# Substitutions in a minibinder against a DUF4440 domain-containing protein

A phenylalanine on a target helix lay at the centre of the site modelled here, on a DUF4440 domain-containing protein from Burkholderiaceae. All structures and outcomes below were computed, and none reflects a measured affinity.

Target sequence: MQLNLPHVVAEVSAAFSAYERALADHDNFMINALFWQRPETVRYGVGDIQHGCDQIRAFRKTCPPVPQSRRLQRTVITTFGTDFATVSTEFISMETDQIGRQMQTWAKVGPDSQPEAGLHGGWRIVAAHVSQIDKP

Starting 67-residue minibinder: GIEAEFDYLNRLSEEEYYRRGAEYIRRNARQPVTDDDIYYILEAARRHRNDPRGRRLVLAEIRALFQ

Predicted starting complex, target first:
Amino acid sequence: MQLNLPHVVAEVSAAFSAYERALADHDNFMINALFWQRPETVRYGVGDIQHGCDQIRAFRKTCPPVPQSRRLQRTVITTFGTDFATVSTEFISMETDQIGRQMQTWAKVGPDSQPEAGLHGGWRIVAAHVSQIDKP
Amino acid sequence: GIEAEFDYLNRLSEEEYYRRGAEYIRRNARQPVTDDDIYYILEAARRHRNDPRGRRLVLAEIRALFQ
């Protein structure tokens, strides 16, 4: 299994950037579209739990936007072959002294044919975990 | 079809877009839809009206509601 192939890292980086842009824009449709549309998809939030895409869609309906000052740091993308990746990042904002942590499992499970979906070669979030800690 | 309808809807004021868009979706949906579902998809269609990739995705989801 080849690790961190440059073109695969670039694909995952583009998909992750699109997710982060959708989050910053409070674009719930695009946020949801980048999650795997399956009952197996899992999101563990700071204060909540979602099992399946239906629960993630329901969460996004009431989820407030992220702070405008939110910035990422220490983003790590690791790819395994051509179809599997992890993305880990930390996020900070001016509104709190806490450091957020976001871990995501990405897989190439969506439609990747053009022009049908166009979403980043079929890369989708299949599992996500979000946590917060006090600044060390 | 759906593309032509949204070409028309996109020329309306925001208020008329949601009012007439909601009527259009309720009239054509072949499965139960809540008001929240209708607003969610109309907001997405409006947000992505000038984004060809996004528009295609949103209209495909609407098309699925009509089947």

In the starting model, target Phe29 was surrounded by Tyr40, Ile41 and Ala44 from binder helix 3 and by Leu57, Val58 and Glu61 from helix 4. Binder Asp37, Arg47 and Glu61 formed salt bridges with target Lys61, Asp27 and Arg57, respectively. Each candidate carried one binder substitution and was compared with the parent sequence, the best design up to that point.

## 1. p.Leu57Ile

Isoleucine at position 57 in helix 4 was predicted to bind far worse. Leucine had rested against target Phe29 and Leu119, whereas the candidate could not be placed reliably. Since these side chains are isomers, the position of the branch probably mattered.

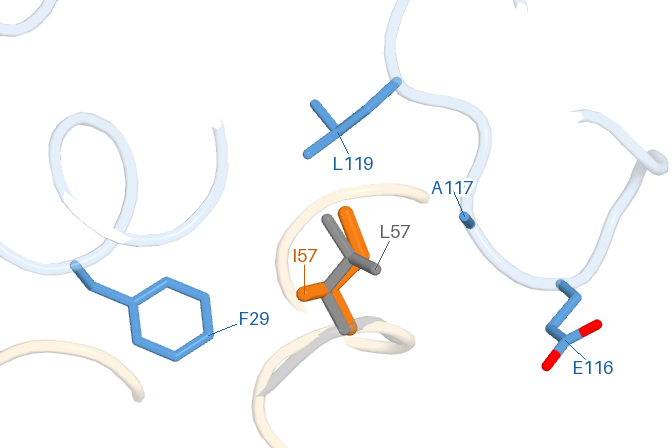
The p.Leu57Ile variant laid onto the parent pose, with the old side chain gray, the new one orange, and target residues, including Phe29 and Leu119, blue. Here and below, any dashes link polar atoms that lie close in one sampled model; the text counts only contacts that most of the models share.

## 2. p.Arg47Ser

Replacing Arg47 in helix 3 with serine gave a large predicted loss. Arginine had packed and paired with target Asp27 while hydrogen-bonding to the backbone of target Asp25 and His26. No dependable complex emerged with serine, which presumably lacked the necessary reach and charge.

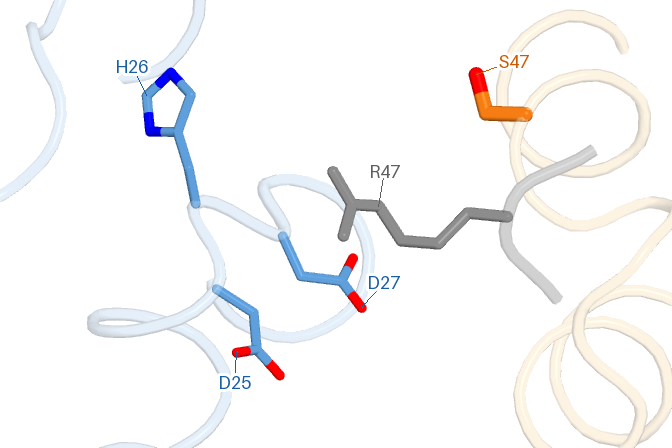
The p.Arg47Ser substitution beside target Asp25, His26 and Asp27.

## 3. p.Val58Ile

The calculation strongly disfavored isoleucine at position 58 in helix 4. Valine had lain against target Phe29, and the candidate's binding mode was uncertain. Even one added carbon may have crowded the ring.

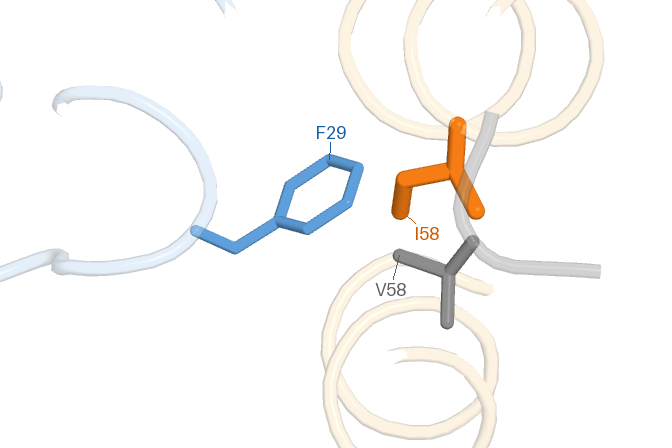
The p.Val58Ile substitution beside target Phe29.

## 4. p.Tyr40His

With histidine replacing Tyr40 in helix 3, the candidate was expected to be a much weaker binder. Tyrosine had covered target Asn28 and Phe29 and hydrogen-bonded to target Asn32. The smaller ring probably could not do both jobs, although no reliable geometry was available to confirm this.

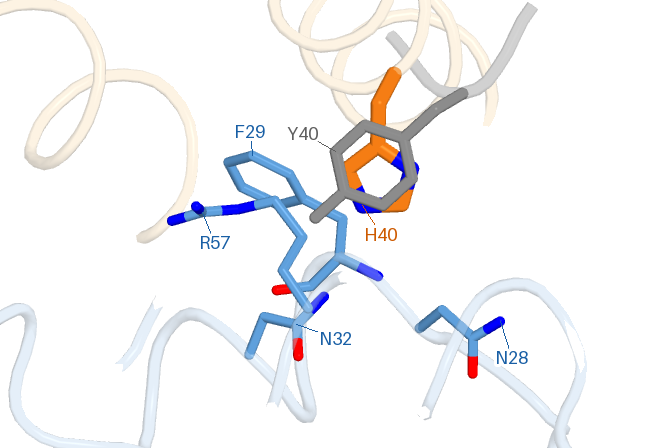
The p.Tyr40His substitution among target Asn28, Phe29, Asn32 and Arg57.

## 5. p.Val58Ala

Shortening Val58 to alanine was predicted to destabilize the complex. The candidate had no well-defined placement, but a lone methyl group would plausibly give up some of valine's hydrophobic contact with target Phe29.

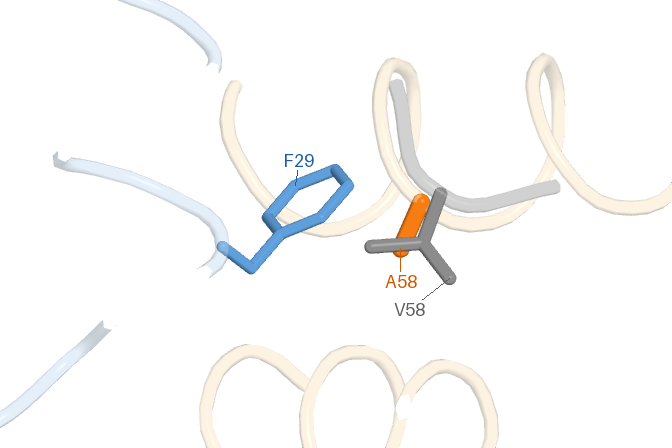
The p.Val58Ala substitution next to target Phe29.

## 6. p.Asp36Tyr

Tyrosine in place of Asp36 in helix 3 was predicted to bind worse. Aspartate had only grazed target Lys61, and the new contacts could not be assigned with confidence. A longer-range attraction to the lysine may have been lost.

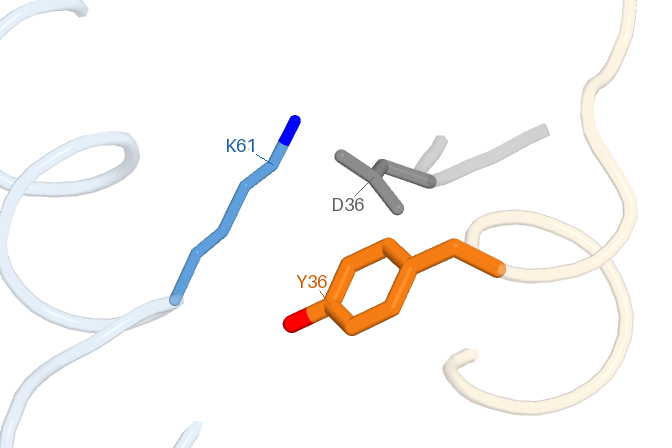
The p.Asp36Tyr substitution near target Lys61.

## 7. p.Asp36Phe

A large predicted loss followed the substitution of phenylalanine for Asp36. Again the arrangement was unresolved, and aspartate's marginal contact with target Lys61 explained little. Both aromatic replacements removed a charge and added bulk, either of which could have been costly at the interface edge.

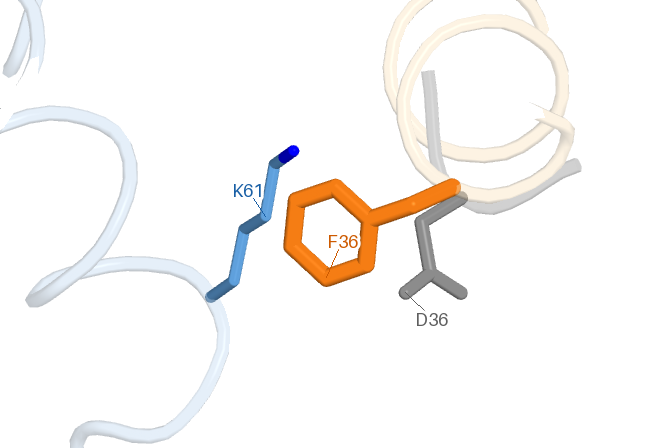
The p.Asp36Phe variant laid onto the parent pose near target Lys61.

## 8. p.Arg56Val

Valine at position 56 in helix 4 left predicted binding essentially unchanged. It preserved arginine's packing against target Pro115 but lost the hydrogen bond to that residue's backbone, suggesting that this bond added little. The substitution was not retained.

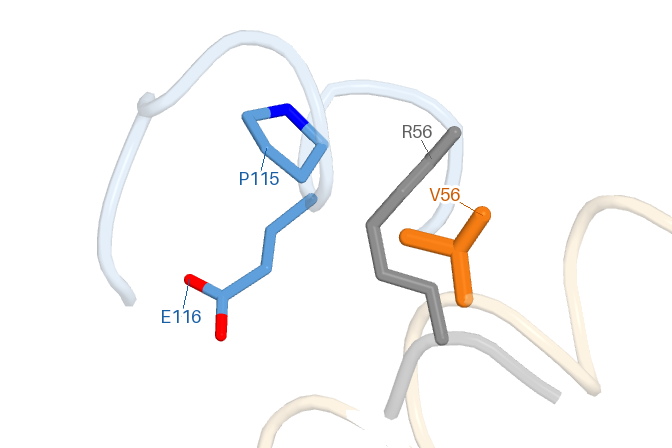
The p.Arg56Val substitution beside target Pro115 and Glu116.

## 9. p.Leu57Arg

Exchanging binder Leu57 for arginine was heavily disfavored by the calculation. Leucine's contacts with target Phe29 and Leu119 gave way to an uncertain fit. Burying a charge between these nonpolar side chains was a likely penalty.

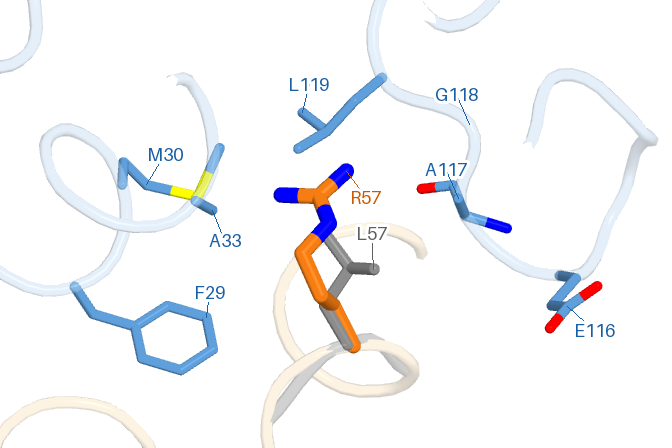
The p.Leu57Arg variant laid onto the parent pose, with target residues including Phe29, Glu116 and Leu119.

## 10. p.Arg53Gln

Glutamine in place of Arg53 in helix 4 was predicted to bind better. Arginine had scarcely reached target Gly118, whereas glutamine settled against Leu119 in the adjoining target loop. The shorter, neutral side chain may have been easier to accommodate beside a hydrophobic residue. This candidate became the parent sequence.

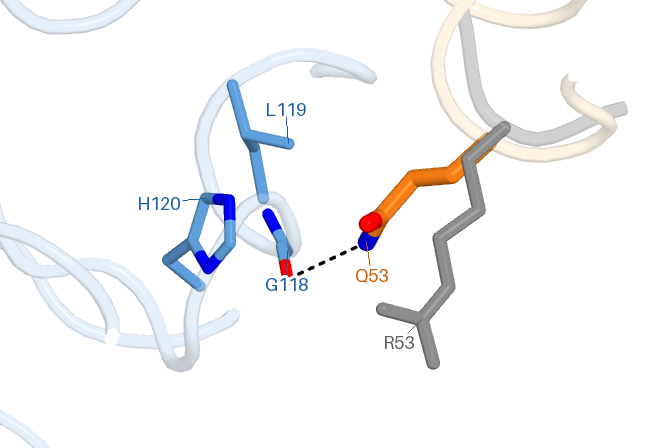
The p.Arg53Gln substitution near target Gly118, Leu119 and His120.

## 11. p.Ile2Leu

The calculation favored leucine over Ile2 in helix 1. Neither residue made a persistent contact with the target, so the interface offered no explanation. The substitution was carried forward alongside Gln53.

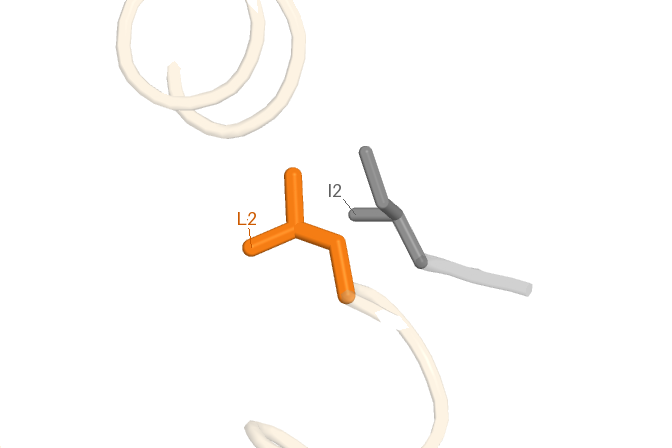
The p.Ile2Leu substitution, with no target residue close enough to be drawn.

## 12. p.Gly54Val

Replacing Gly54 in helix 4 with valine produced a large predicted gain. Glycine had only brushed target Phe29, while valine packed against both that ring and target Met30. The added side chain probably filled a gap and buried more nonpolar surface, and removing a flexible glycine may also have steadied the helix. Val54 joined the parent sequence.

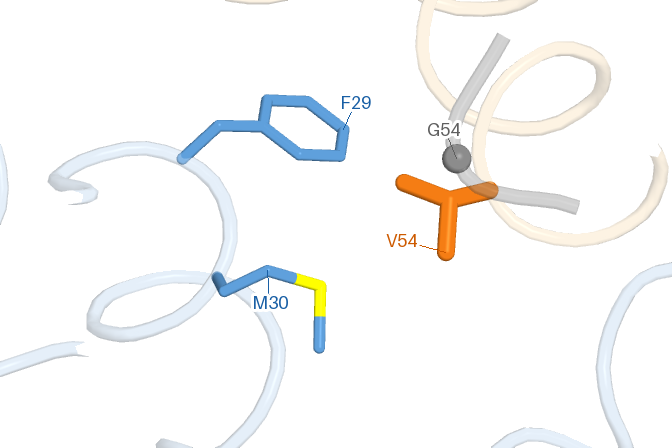
The p.Gly54Val substitution beside target Phe29 and Met30.

## 13. p.Val58Met

The candidate with methionine at position 58 was expected to be a far weaker binder. Like valine, methionine contacted target Phe29. However, binder Ile41 lost its contact with that ring, and binder Arg47 lost its hydrogen bond to the target His26 backbone. The longer side chain apparently disturbed the seating of neighbouring helix 3.

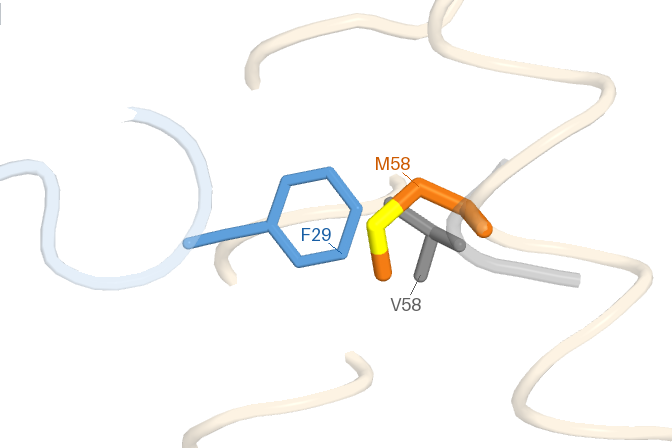
The p.Val58Met substitution next to target Phe29.

## 14. p.Leu57His

Histidine at binder position 57 brought a predicted loss. It kept leucine's contacts with target Phe29 and Leu119, but not the one with target Glu116 seen in this parent sequence. The bond from binder Arg47 to the target His26 backbone also disappeared. A flat, polar ring probably matched this surface less well than leucine.

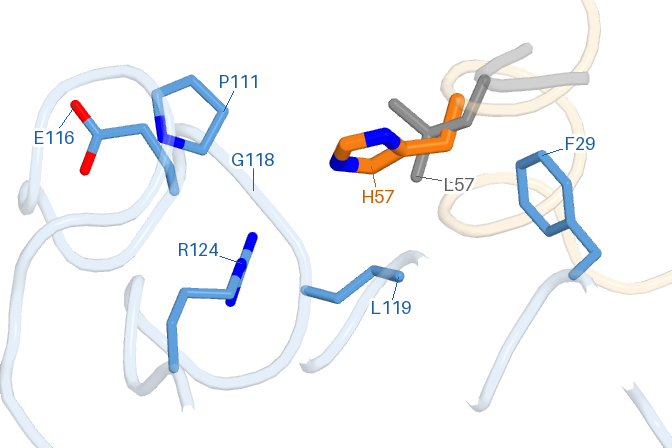
The p.Leu57His substitution among target residues including Phe29, Glu116 and Leu119.

## 15. p.His48Lys

Substituting lysine for His48 in helix 3 was predicted to destabilize the complex severely. Histidine had hydrogen-bonded to target Asp27 and leaned against target Met30, whereas lysine yielded no trustworthy arrangement. A positive charge near the aspartate seemed a poor replacement for a compact ring able to make both interactions.

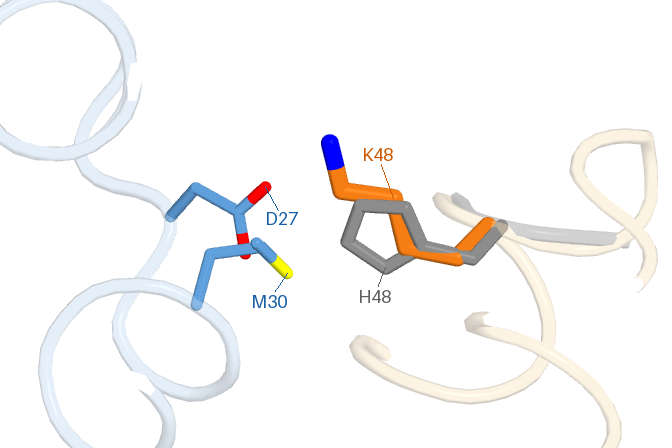
The p.His48Lys variant laid onto the parent pose near target Asp27 and Met30.

## 16. p.Arg47Tyr

With tyrosine at position 47, the candidate was predicted to bind much worse. The ring still touched target Asp27, but arginine's salt bridge and its hydrogen bonds to the backbone of target Asp25 and His26 were gone. Together with the serine result, this suggested that charge and hydrogen bonding mattered more than bulk.

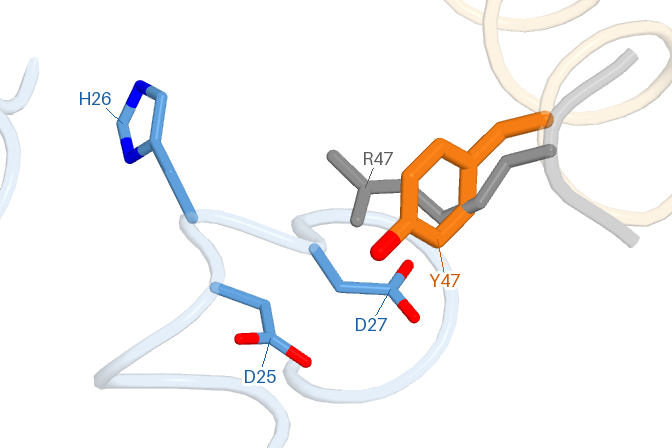
The p.Arg47Tyr substitution beside target Asp25, His26 and Asp27.

## 17. p.Val58His

Histidine in place of Val58 was strongly disfavored by the calculation. Contact with target Phe29 persisted at this position but, as with methionine, binder Ile41 parted from that ring and binder Arg47 lost its bond to the target His26 backbone. The same losses from chemically different residues pointed to excess size.

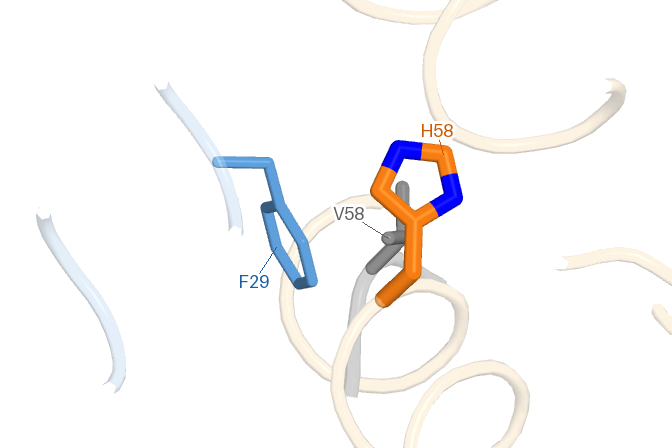
The p.Val58His substitution next to target Phe29.

## Final design and preferences of the site

The best design was candidate 12, which combined p.Ile2Leu, p.Arg53Gln and p.Gly54Val and was predicted to bind far better than the start. Its interface was modelled with confidence and included a hydrogen bond from binder Gln53 to the target Gly118 backbone.

Final sequence: GLEAEFDYLNRLSEEEYYRRGAEYIRRNARQPVTDDDIYYILEAARRHRNDPQVRRLVLAEIRALFQ

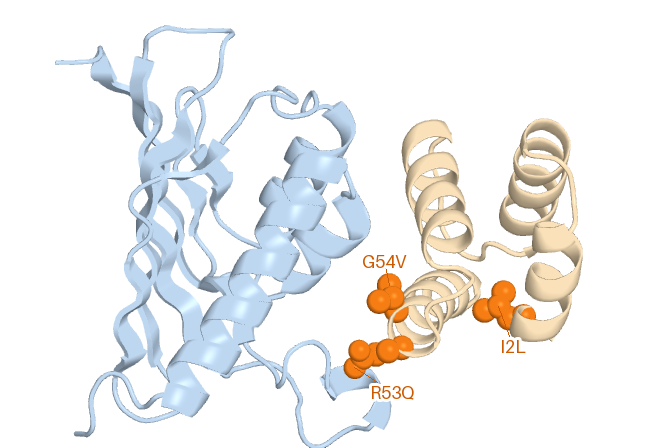
The whole final complex, with the target pale blue, the binder pale orange, and side chains that differ from the start as orange spheres.

The predictions favored a closely fitted hydrophobic pocket around target Phe29, built from binder Tyr40, Ile41, Ala44, Val54, Leu57 and Val58. Added bulk was favored at position 54, where glycine had hardly reached the ring. At position 58, every larger residue tried was strongly disfavored and alanine was also a predicted loss. Leucine was preferred at 57 over β-branched, polar or charged alternatives, and tyrosine at 40 over histidine.

Around this pocket, the calculation favored specific polar partners: binder Arg47 for target Asp27 and the adjacent backbone, binder His48 for target Asp27 and Met30, and neutral binder Gln53 beside target Leu119. Binder Asp37 and Glu61 kept their salt bridges to target Lys61 and Arg57 but, like binder Ile41 and Ala44, were never varied. Binder position 56 tolerated valine, and the preference for Leu2 remained unexplained. Overall, the predictions argued against placing an aromatic residue at binder position 36, giving up the hydrogen bonds around target Asp27, or enlarging the valine at 58 that already fitted against target Phe29.